Client: How can an antibody grip an acidic patch of the bacterial transcriptional regulator MraZ, when burying charged groups means replacing the water around them?

The target: MLMLTGEYEHTVDGKGRLFVTNKLRSQIDSEEYGSDFYLVLGANGILCLYPEKCFKKIALAGAPGTAAPDEAVAFERLSFALASKVELDRQGRLLLGDKIRRRARLSDSITLVGARDHIEVWNTEDWEQYLADNLAQYQQQMMQARKSVLQNESRELDL

The starting Fv: VH: QVQLQQPGAELVKPGASVKLSCKASGYTFTKFYMHWVKQRPGRGLEWIGRISSFAGIAKYNEKFKSKATLTVDKPSSTAYMQLSSLTSEDSAVYYCARSDPRTSLPLDYWGQGTTLTVSS VL: QAVVTQESALTTSPGETVTLTCRSSTGTEDDGHLVNWVQEKPDHLFTGLIGGTSNRIPGVPARFSGSLIGDKAALTITGAQTEDEAIYFCALRLDFLWVFGGGTKLTVL

Folding the sequences together gives this model.
């Protein structure tokens, strides 16, 4: 089971190569998920790296039915047109095409963010702004989750 | 014409705290990181940490996490490092240096350093 | 825990090519480390030279170049000048962490 975690600062080099750190790669069982990735432009405009076999499972589970609405067909068309298989080199780097980098407005300074079953590729400036804007809300959500666990434990004890 | 201005020297007693300043000019302060580097007399550089002038988020070398606190004051374009519970091991020259969070290029401009002496 | 090792001192003459090296105890290429070079001149005058292993910072003279040679990073000065007499530090960037070498004192006689 994939449990990709952490945030990792790095750079895109002059040839458009992105290093996927050993700390992230070691979290992926290559027998179960493959050694390569699919690069996907996410719905929020953030580049995502899916382990090869994880992406294939998602793609097969999401196949449109025979009566798919026009919006679902258009979405599937773009989802696959904008996805590409990318291979790690011997140093653990992926080549990002110029077109996808421009669509994502990707700078040279990036942060890789583990997102359970995929890796998100953020501009470091945008990621740090996201943290500044959202960390307090995350802390509140954690407090609420703890309250829900305690309430559920109290109901069980009443049995 | 990028400049990072630091006080030349600070003399403090053991056990005290000190707040070192780095005033930036000649560029847009909030678009860069500010780094802090320790140089012990006669050799060596140790990276202490950096702070984003735009987000206020600091990241530290684990060795300095309990010793140093990084802050910024955006209106004055000034970065600060507070050092607590000072000992003689904290006597050193401390530099600020900037980096561009949008590029892979390193610390391009440095302050001239503040010489901190911790003495009874 | 990485230790970054540099030559303690090197001597060259004006017009000669000199190469300074930088090696990590964990391997310079391990985990995709990028190598950076910084110059210290007298009176604590620090300036950046090279980032991303080989990218010259704007304004740095073309005689400075960075590369990888085997398991080491290298700073090469082609046609050294007397003004290049300085201490040169390399730094590895490990995620957000920076680890500096001990510095190489370059003398130009």
């Amino acid at each position: 089971m994939l449990m990709l975690t952490g945030e990792y600062e790095h750079t895109v080099d002059g040839k458009g190569r992105l290093f996927v750190t050993n700390k992230l790669r070691s979290q992926i069982d290559s027998e179960e998920y493959g050694s390569d990735f699919y690069l996907v432009l996410g719905a929020n405009g953030i580049l995502c790296l899916y382990p090869e076999k994880c992406f294939k499972k998602i793609a097969l589970a999401g196949a449109p039915g025979t009566a798919a609405p026009d919006e679902a067909v258009a979405f599937e068309r773009l989802s696959f047109a904008l996805a590409s298989k990318v291979e790690l080199d011997r140093q653990g780097r992926l080549l990002l095409g110029d077109k996808i980098r421009r669509r994502a407005r990707l700078s040279d300074s990036i942060t890789l963010v583990g997102a359970r079953d995929h890796i998100e590729v953020w501009n470091t400036e945008d990621w740090e702004q996201y943290l500044a804007d959202n960390l307090a809300q995350y802390q509140q959500q954690m407090m609420q989750a703890r309250k829900s666990v305690l309430q559920n434990e109290s109901r069980e004890l009443d049995l | 014409q990028v400049q990072l201005q630091q006080p030349g020297a600070e003399l403090v007693k053991p056990g005290a705290s000190v707040k070192l300043s780095c005033k930036a000019s000649g560029y847009t302060f909030t678009k860069f990181y500010m780094h802090w580097v320790k140089q012990r007399p006669g050799r060596g550089l140790e990276w202490i940490g950096r702070i984003s002038s735009f987000a206020g988020i600091a990241k530290y070398n684990e060795k300095f996490k309990s010793k140093a606190t990084l802050t910024v004051d955006k209106p004055s374009s000034t970065a600060y490092m507070q050092l607590s519970s000072l000992t003689s091991e904290d006597s050193a020259v401390y530099y600020c240096a900037r980096s561009d969070p949008r590029t892979s290029l390193p610390l391009d401009y440095w302050g001239q350093g503040t010489t901190l002496t911790v003495s009874s | 825990q990485a230790v970054v090792t540099q030559e303690s001192a090197l001597t060259t003459s004006p017009g000669e090519t000199v190469t300074l090296t930088c090696r990590s105890s964990t391997g310079t290429e391990d985990d995709g480390h990028l190598v950076n070079w910084v110059q210290e001149k007298p009176d604590h005058l620090f300036t950046g030279l090279i980032g991303g292993t080989s990218n010259r910072i704007p304004g740095v003279p073309a005689r400075f170049s960075g590369s990888l040679i085997g398991d080491k990073a290298a700073l090469t000065i082609t046609g050294a000048q007397t003004e290049d007499e300085a201490i040169y530090f390399c730094a590895l960037r490990l995620d957000f962490l920076w680890v500096f070498g001990g510095g190489t004192k370059l003398t130009v006689l």

Consultant: By offering those groups partners. H: marks heavy-chain residues, L: light-chain residues, and target residues have no prefix, with each chain numbered sequentially. The site spans a strand carrying E7, E9, H10 and T11, the stretch around D108 and S109, and a helix bearing E125, E128 and L131. Every structure and outcome here comes from prediction, not from laboratory measurement.

Client: What does H:S104T do?

Consultant: It is predicted to bind more weakly. This CDR-H3 serine rests against T11, and with threonine the complex has no reliable pose. The added methyl may be awkward in this setting.

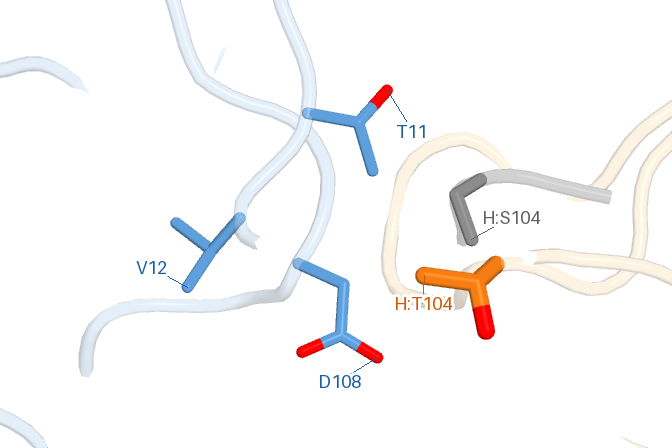
H:S104T near T11, V12 and D108, with the old side chain gray, the new one orange and target residues blue. These views use one predicted model apiece and draw its polar contacts as dashes; the text goes by what most predictions agree on, which may be fewer bonds.

Client: And H:R50T+L:G32D+L:R93K?

Consultant: A large predicted loss, with no trustworthy pose. H:R50 in CDR-H2 forms salt bridges to both E9 and E128, which threonine cannot do. L:G32 in CDR-L1 hydrogen-bonds to H10 through its backbone, and L:R93 in CDR-L3 pairs with E9. Removing a positive charge while adding a negative one plausibly suits this site poorly.

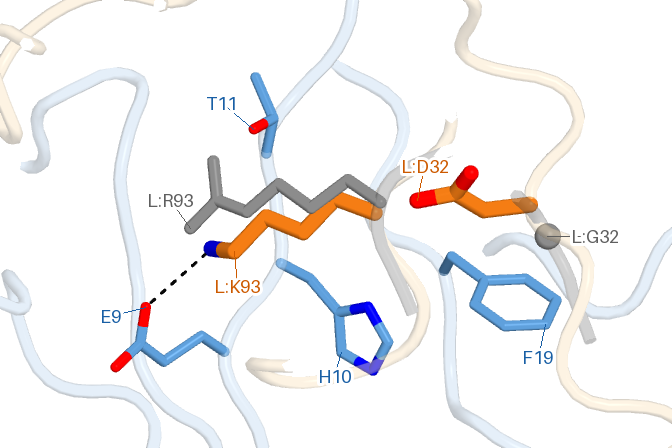
L:R93K and L:G32D beside E9, H10, T11 and F19.

Client: What about H:I57H+L:D31T+L:R93N?

Consultant: The modelled interface deteriorates sharply, leaving the pose uncertain. H:I57 in CDR-H2 lies against E128 and L131, while L:D31 in CDR-L1 grazes F19 and N22. Histidine is more polar than isoleucine, and asparagine lacks the charge L:R93 offers E9; either could contribute.

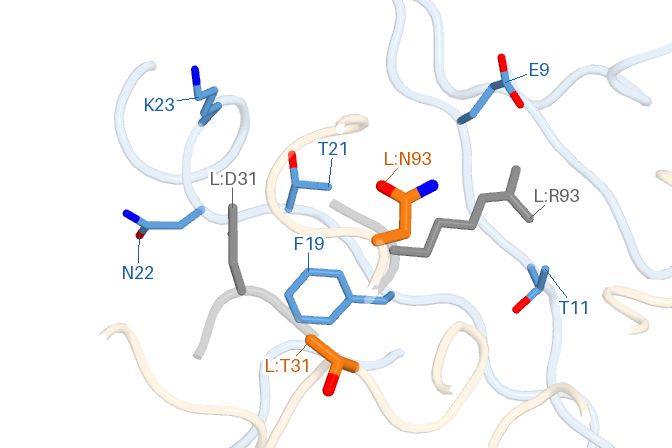
L:D31T and L:R93N overlaid on the earlier pose, near E9, F19 and N22.

Client: And L:D31T alone?

Consultant: It is expected to hurt, though less than the triple swap. The placement is again unreliable, which the aspartate's faint contacts do not explain.

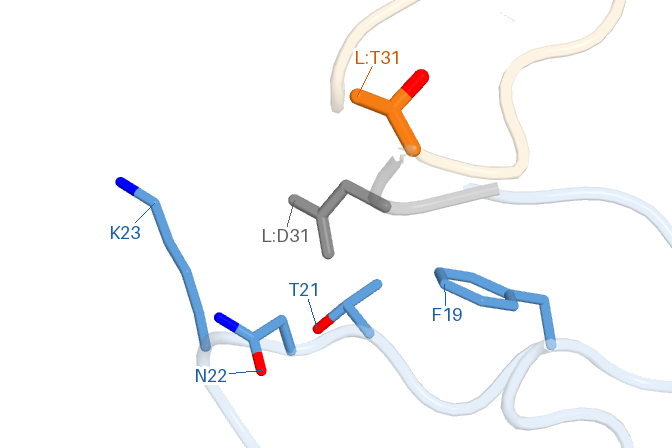
L:D31T overlaid on the earlier pose, near F19, T21, N22 and K23.

Client: How does H:S52P fare?

Consultant: It is predicted to bind more tightly and becomes the running best. Both residues merely brush E128. Meanwhile H:A55 leaves E128, H:K59 loses its salt bridge to E9, and H:R102 loses its backbone bond to D108. Contacts therefore do not explain the gain; perhaps proline stiffens CDR-H2 in a useful shape.

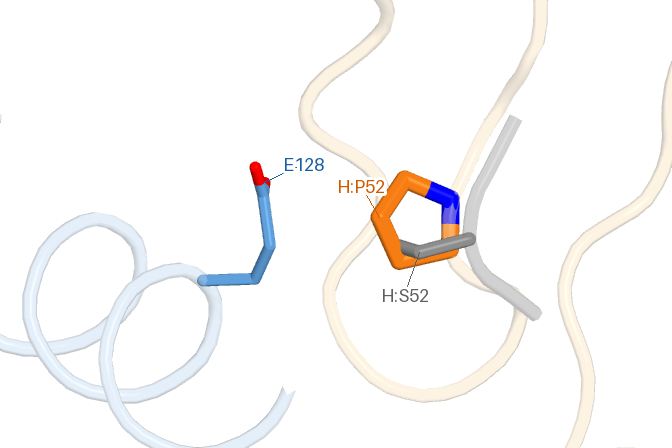
H:S52P beside E128.

Client: What about L:F96Y?

Consultant: The prediction is essentially unchanged, so the running best stays. Either ring in CDR-L3 only skims E9, and the added hydroxyl finds no target partner.

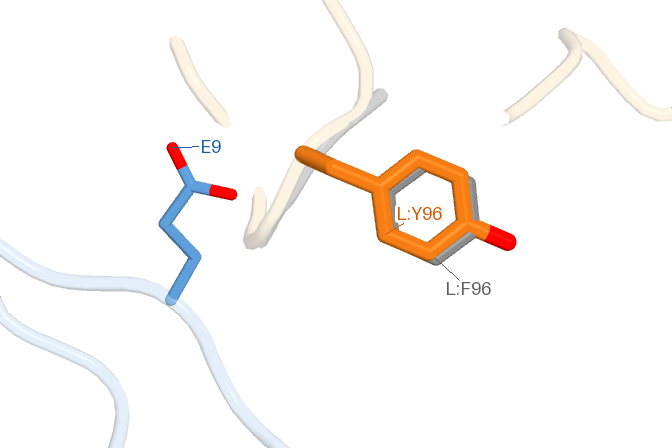
L:F96Y beside E9.

Client: And L:D31S+L:L34V+L:F96L?

Consultant: That variant is predicted to bind much worse and has no dependable pose. L:D31 and L:F96 make only glancing contacts, but L:L34 in CDR-L1 sits against T11. The shorter valine may not reach it, though the three swaps cannot be separated.

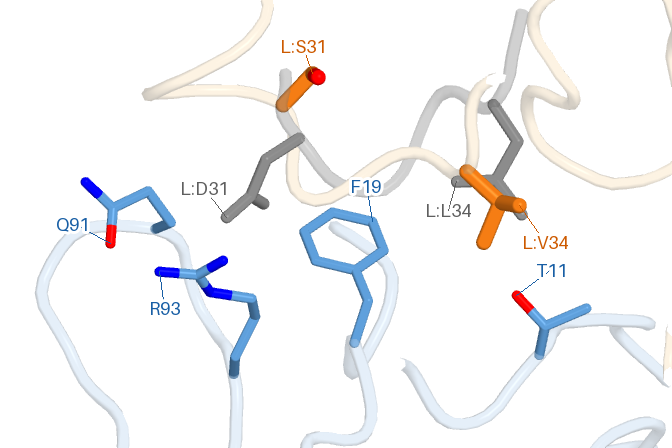
L:D31S and L:L34V with the target's T11, F19, Q91 and R93.

Client: What happens with H:F54N+H:R102H+L:D31S+L:G32T?

Consultant: The modelled interface deteriorates greatly, and no convincing arrangement emerges. H:F54 in CDR-H2 covers E128 and Q129, and H:R102 in CDR-H3 lies along E125; the light-chain positions just graze F19 and H10. Giving up an aromatic face and a long cationic side chain could weaken the hold on the helix.

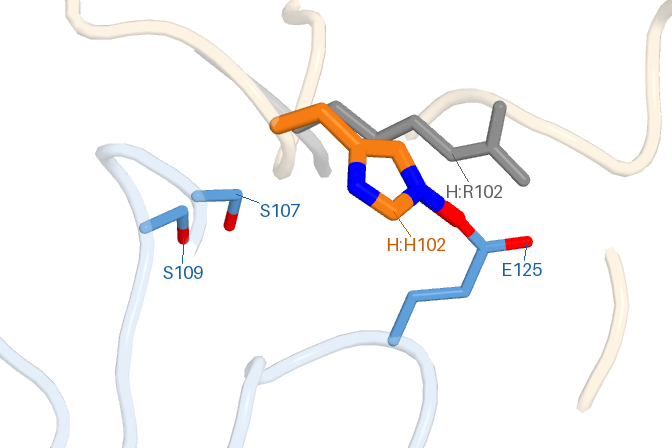
H:R102H near S107, S109 and E125.

Client: And H:F54H+H:A55T+L:G32S?

Consultant: The predicted loss is large, with the pose unresolved. Histidine keeps a ring at H:54, but a smaller, more polar one. H:A55 has no lasting target contact and L:G32 little, yet bulkier replacements might distort their loops.

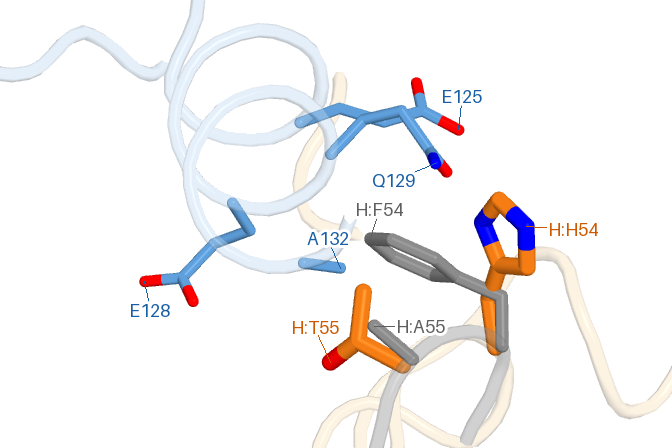
H:F54H and H:A55T beside E125, E128, Q129 and A132.

Client: How about H:R50S+H:I57L+L:D95Y?

Consultant: It is expected to hurt badly, and the model cannot place it with confidence. Serine cannot bridge E9 and E128, and leucine reshapes the side chain nestled against L131, A132 and L135. L:D95 in CDR-L3 meets Y8 and hydrogen-bonds to the backbone of E9, despite their like charges. Any relief from that repulsion appears to be outweighed.

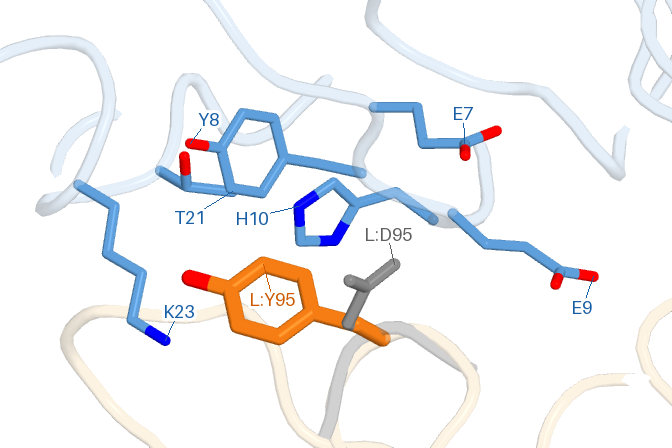
L:D95Y near Y8, E9 and H10.

Client: What about H:K31R+L:D31Y+L:R93K+L:F96Y?

Consultant: The modelled interface improves, and all four swaps join the running best. In CDR-H1, H:R31 makes a salt bridge to E125, where lysine had no stable contact. L:K93 keeps the bridge to E9, L:Y96 still skims E9, and L:Y31 gives up a faint touch on F19 without settling on another partner. The new charge pair is a plausible cause, although no variant isolates it.

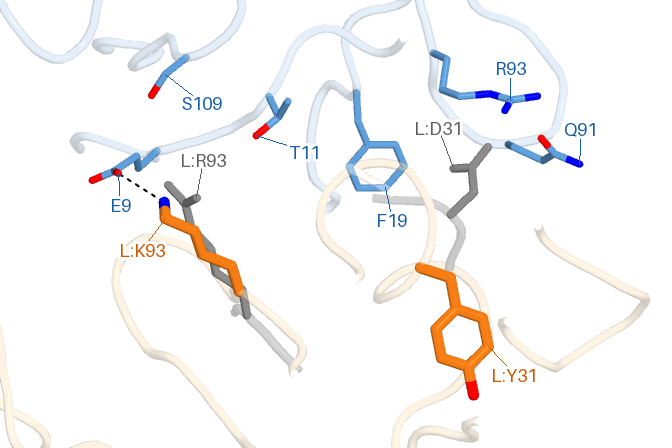
L:D31Y and L:R93K with target residues including E9, T11 and F19.

Client: And H:R50G+H:F54I+H:T103Q+L:G52E?

Consultant: Predicted binding is far weaker, without a credible pose. Glycine removes the side chain linking E9 and E128, and isoleucine replaces the flat ring over E128 and Q129. H:T103 in CDR-H3 only brushes D108 and S109, and L:G52 in CDR-L2 has no regular contact. The lost salt bridges are a likely factor.

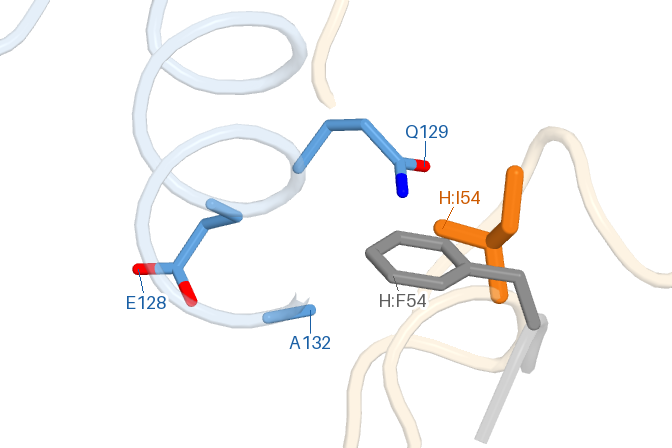
H:F54I overlaid on the earlier pose, beside E128, Q129 and A132.

Client: What does H:F54Y+H:R102N+H:S104R+L:H33P give?

Consultant: A large predicted loss, despite new contacts. H:Y54 shifts toward E125 and hydrogen-bonds to E128, a bond H:Y33 also gains. H:R104 keeps T11, reaches D13, bonds to the V12 backbone and pairs with D108, while L:P33 grazes the target's R93. However, H:N102 offers E125 only a hydrogen bond in place of a salt bridge. That trade may matter, and the extra polar contacts may not repay the water they displace.

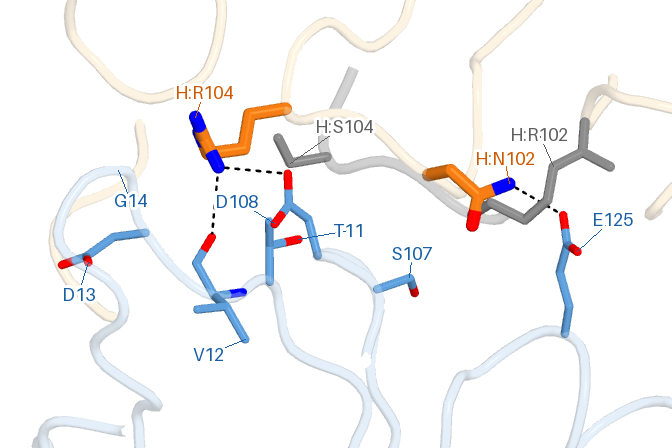
H:S104R and H:R102N with T11, V12, D13, D108 and E125.

Client: How does H:S104T fare on the current running best?

Consultant: This time the prediction holds about level, and serine stays. Threonine keeps the T11 contact and adds one with D108. Its earlier cost apparently depended on the surrounding design.

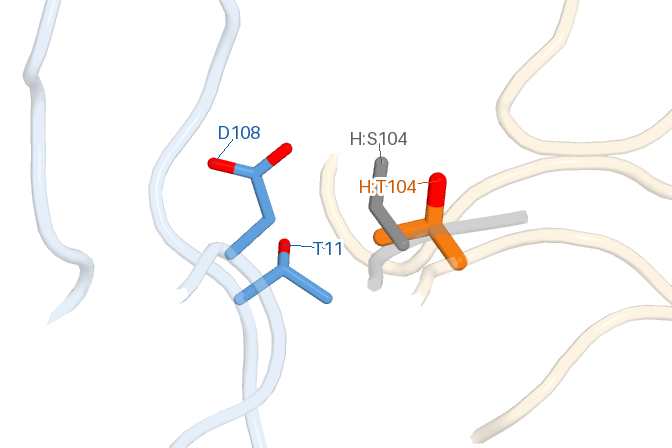
H:S104T beside T11 and D108.

Client: And H:R50K+H:P101K+L:L34A+L:D95P?

Consultant: The variant is predicted to bind far worse, with no reliable pose. Lysine keeps the charge at H:50 but may not span two glutamates as arginine does. H:P101 in CDR-H3 touches E125 and bonds through its backbone to S109, so replacing it could loosen the loop. Alanine shrinks the surface facing H10 and T11, and proline cannot reproduce the aspartate's bond to E9.

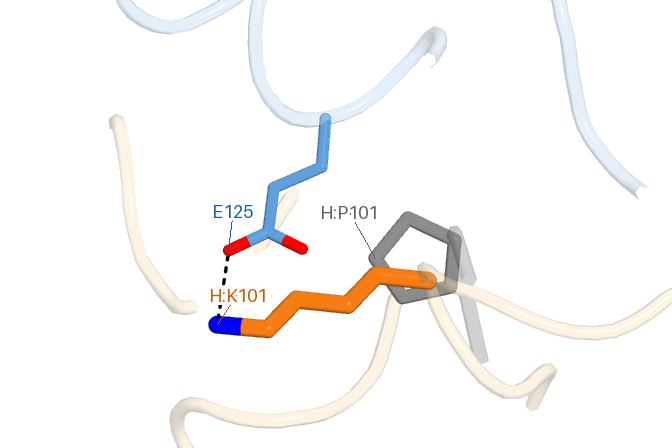
H:P101K beside E125.

Client: What about H:P106V+L:H33V+L:W98Q?

Consultant: It is expected to help, and becomes the running best. These positions, in CDR-H3, CDR-L1 and CDR-L3, have no steady hold on the target before or after. Elsewhere H:F54 gains E125, and backbone bonds form from H:T103 to S109 and from L:D30 to N22. The H:K59 bridge to E7 and the H:P101 bond to S109 disappear. The effect seems indirect, perhaps through loops settling differently.

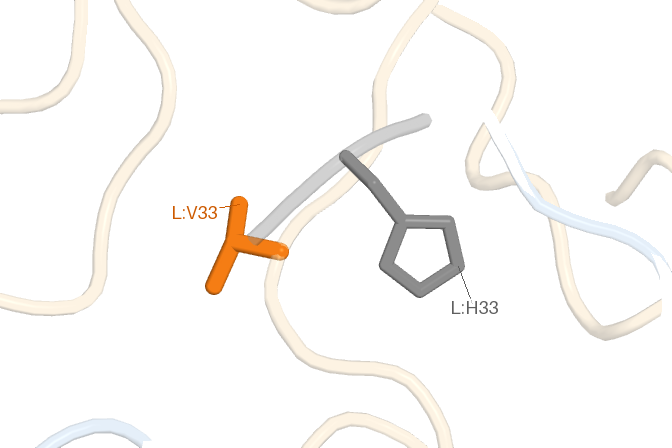
L:H33V, with the old binder overlaid on the new pose and no target residue close enough to draw.

Client: And H:R31K+H:R102P+H:S104N?

Consultant: The modelled interface deteriorates, so the running best stands. Both arginines lose their salt bridges to E125, and the backbone bond at H:102 moves from D108 to S109. H:T103 lets go of S109, and L:Y31 of H10. H:N104 gains a hydrogen bond to E9 and H:K59 regains E7, but these apparently cannot compensate.

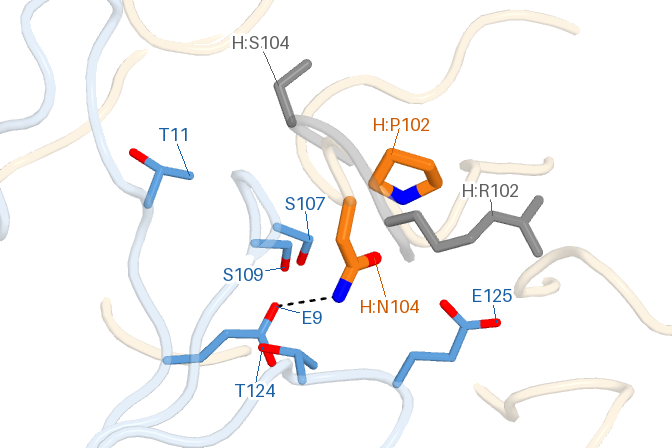
H:R102P and H:S104N with E9, T11, S109 and E125.

Client: Which design comes out best overall?

Consultant: The one carrying H:K31R+H:S52P+H:P106V+L:D31Y+L:H33V+L:R93K+L:F96Y+L:W98Q. It is predicted to bind far more tightly than the start, with a confidently modelled interface.

Its sequence: VH: QVQLQQPGAELVKPGASVKLSCKASGYTFTRFYMHWVKQRPGRGLEWIGRIPSFAGIAKYNEKFKSKATLTVDKPSSTAYMQLSSLTSEDSAVYYCARSDPRTSLVLDYWGQGTTLTVSS VL: QAVVTQESALTTSPGETVTLTCRSSTGTEDYGVLVNWVQEKPDHLFTGLIGGTSNRIPGVPARFSGSLIGDKAALTITGAQTEDEAIYFCALKLDYLQVFGGGTKLTVL

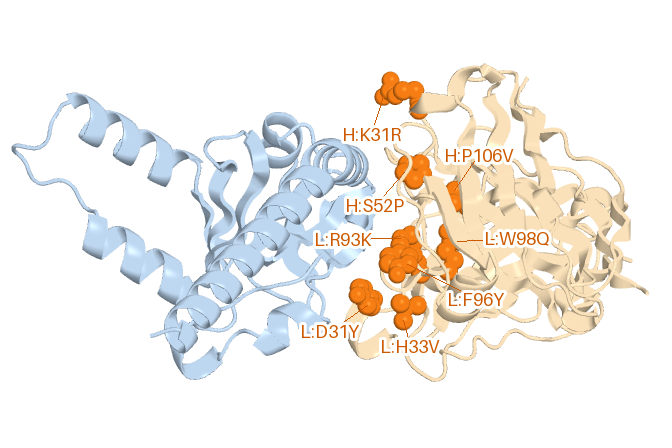
The final complex, with the target pale blue, the binder pale orange and side chains that differ from the start as orange spheres.

Client: So what does this target want from a binder?

Consultant: The predictions favor positive charges aimed at its glutamates: arginine at H:50 between E9 and E128, arginines at H:31 and H:102 for E125, and lysine or arginine at L:93 for E9. Around these, they favor aromatic and nonpolar surfaces, with H:Y33 and H:F54 against the helix, H:I57 on L131 and A132, and L:L34 on H10 and T11. In the final model, L:Y31 also spreads across Y8, H10, T21 and K23.

Loop shape seems to matter too. Proline is favored at H:52, the backbones of H:R102, H:T103 and L:D30 bond to D108, S109 and N22, and L:D95 bonds to the backbone of E9.

The predictions argue against removing the charges facing E9 and E125, or replacing H:R50, H:F54, H:I57 or L:G32, though that evidence comes from combined swaps. They also caution against choosing a variant simply because it makes more contacts.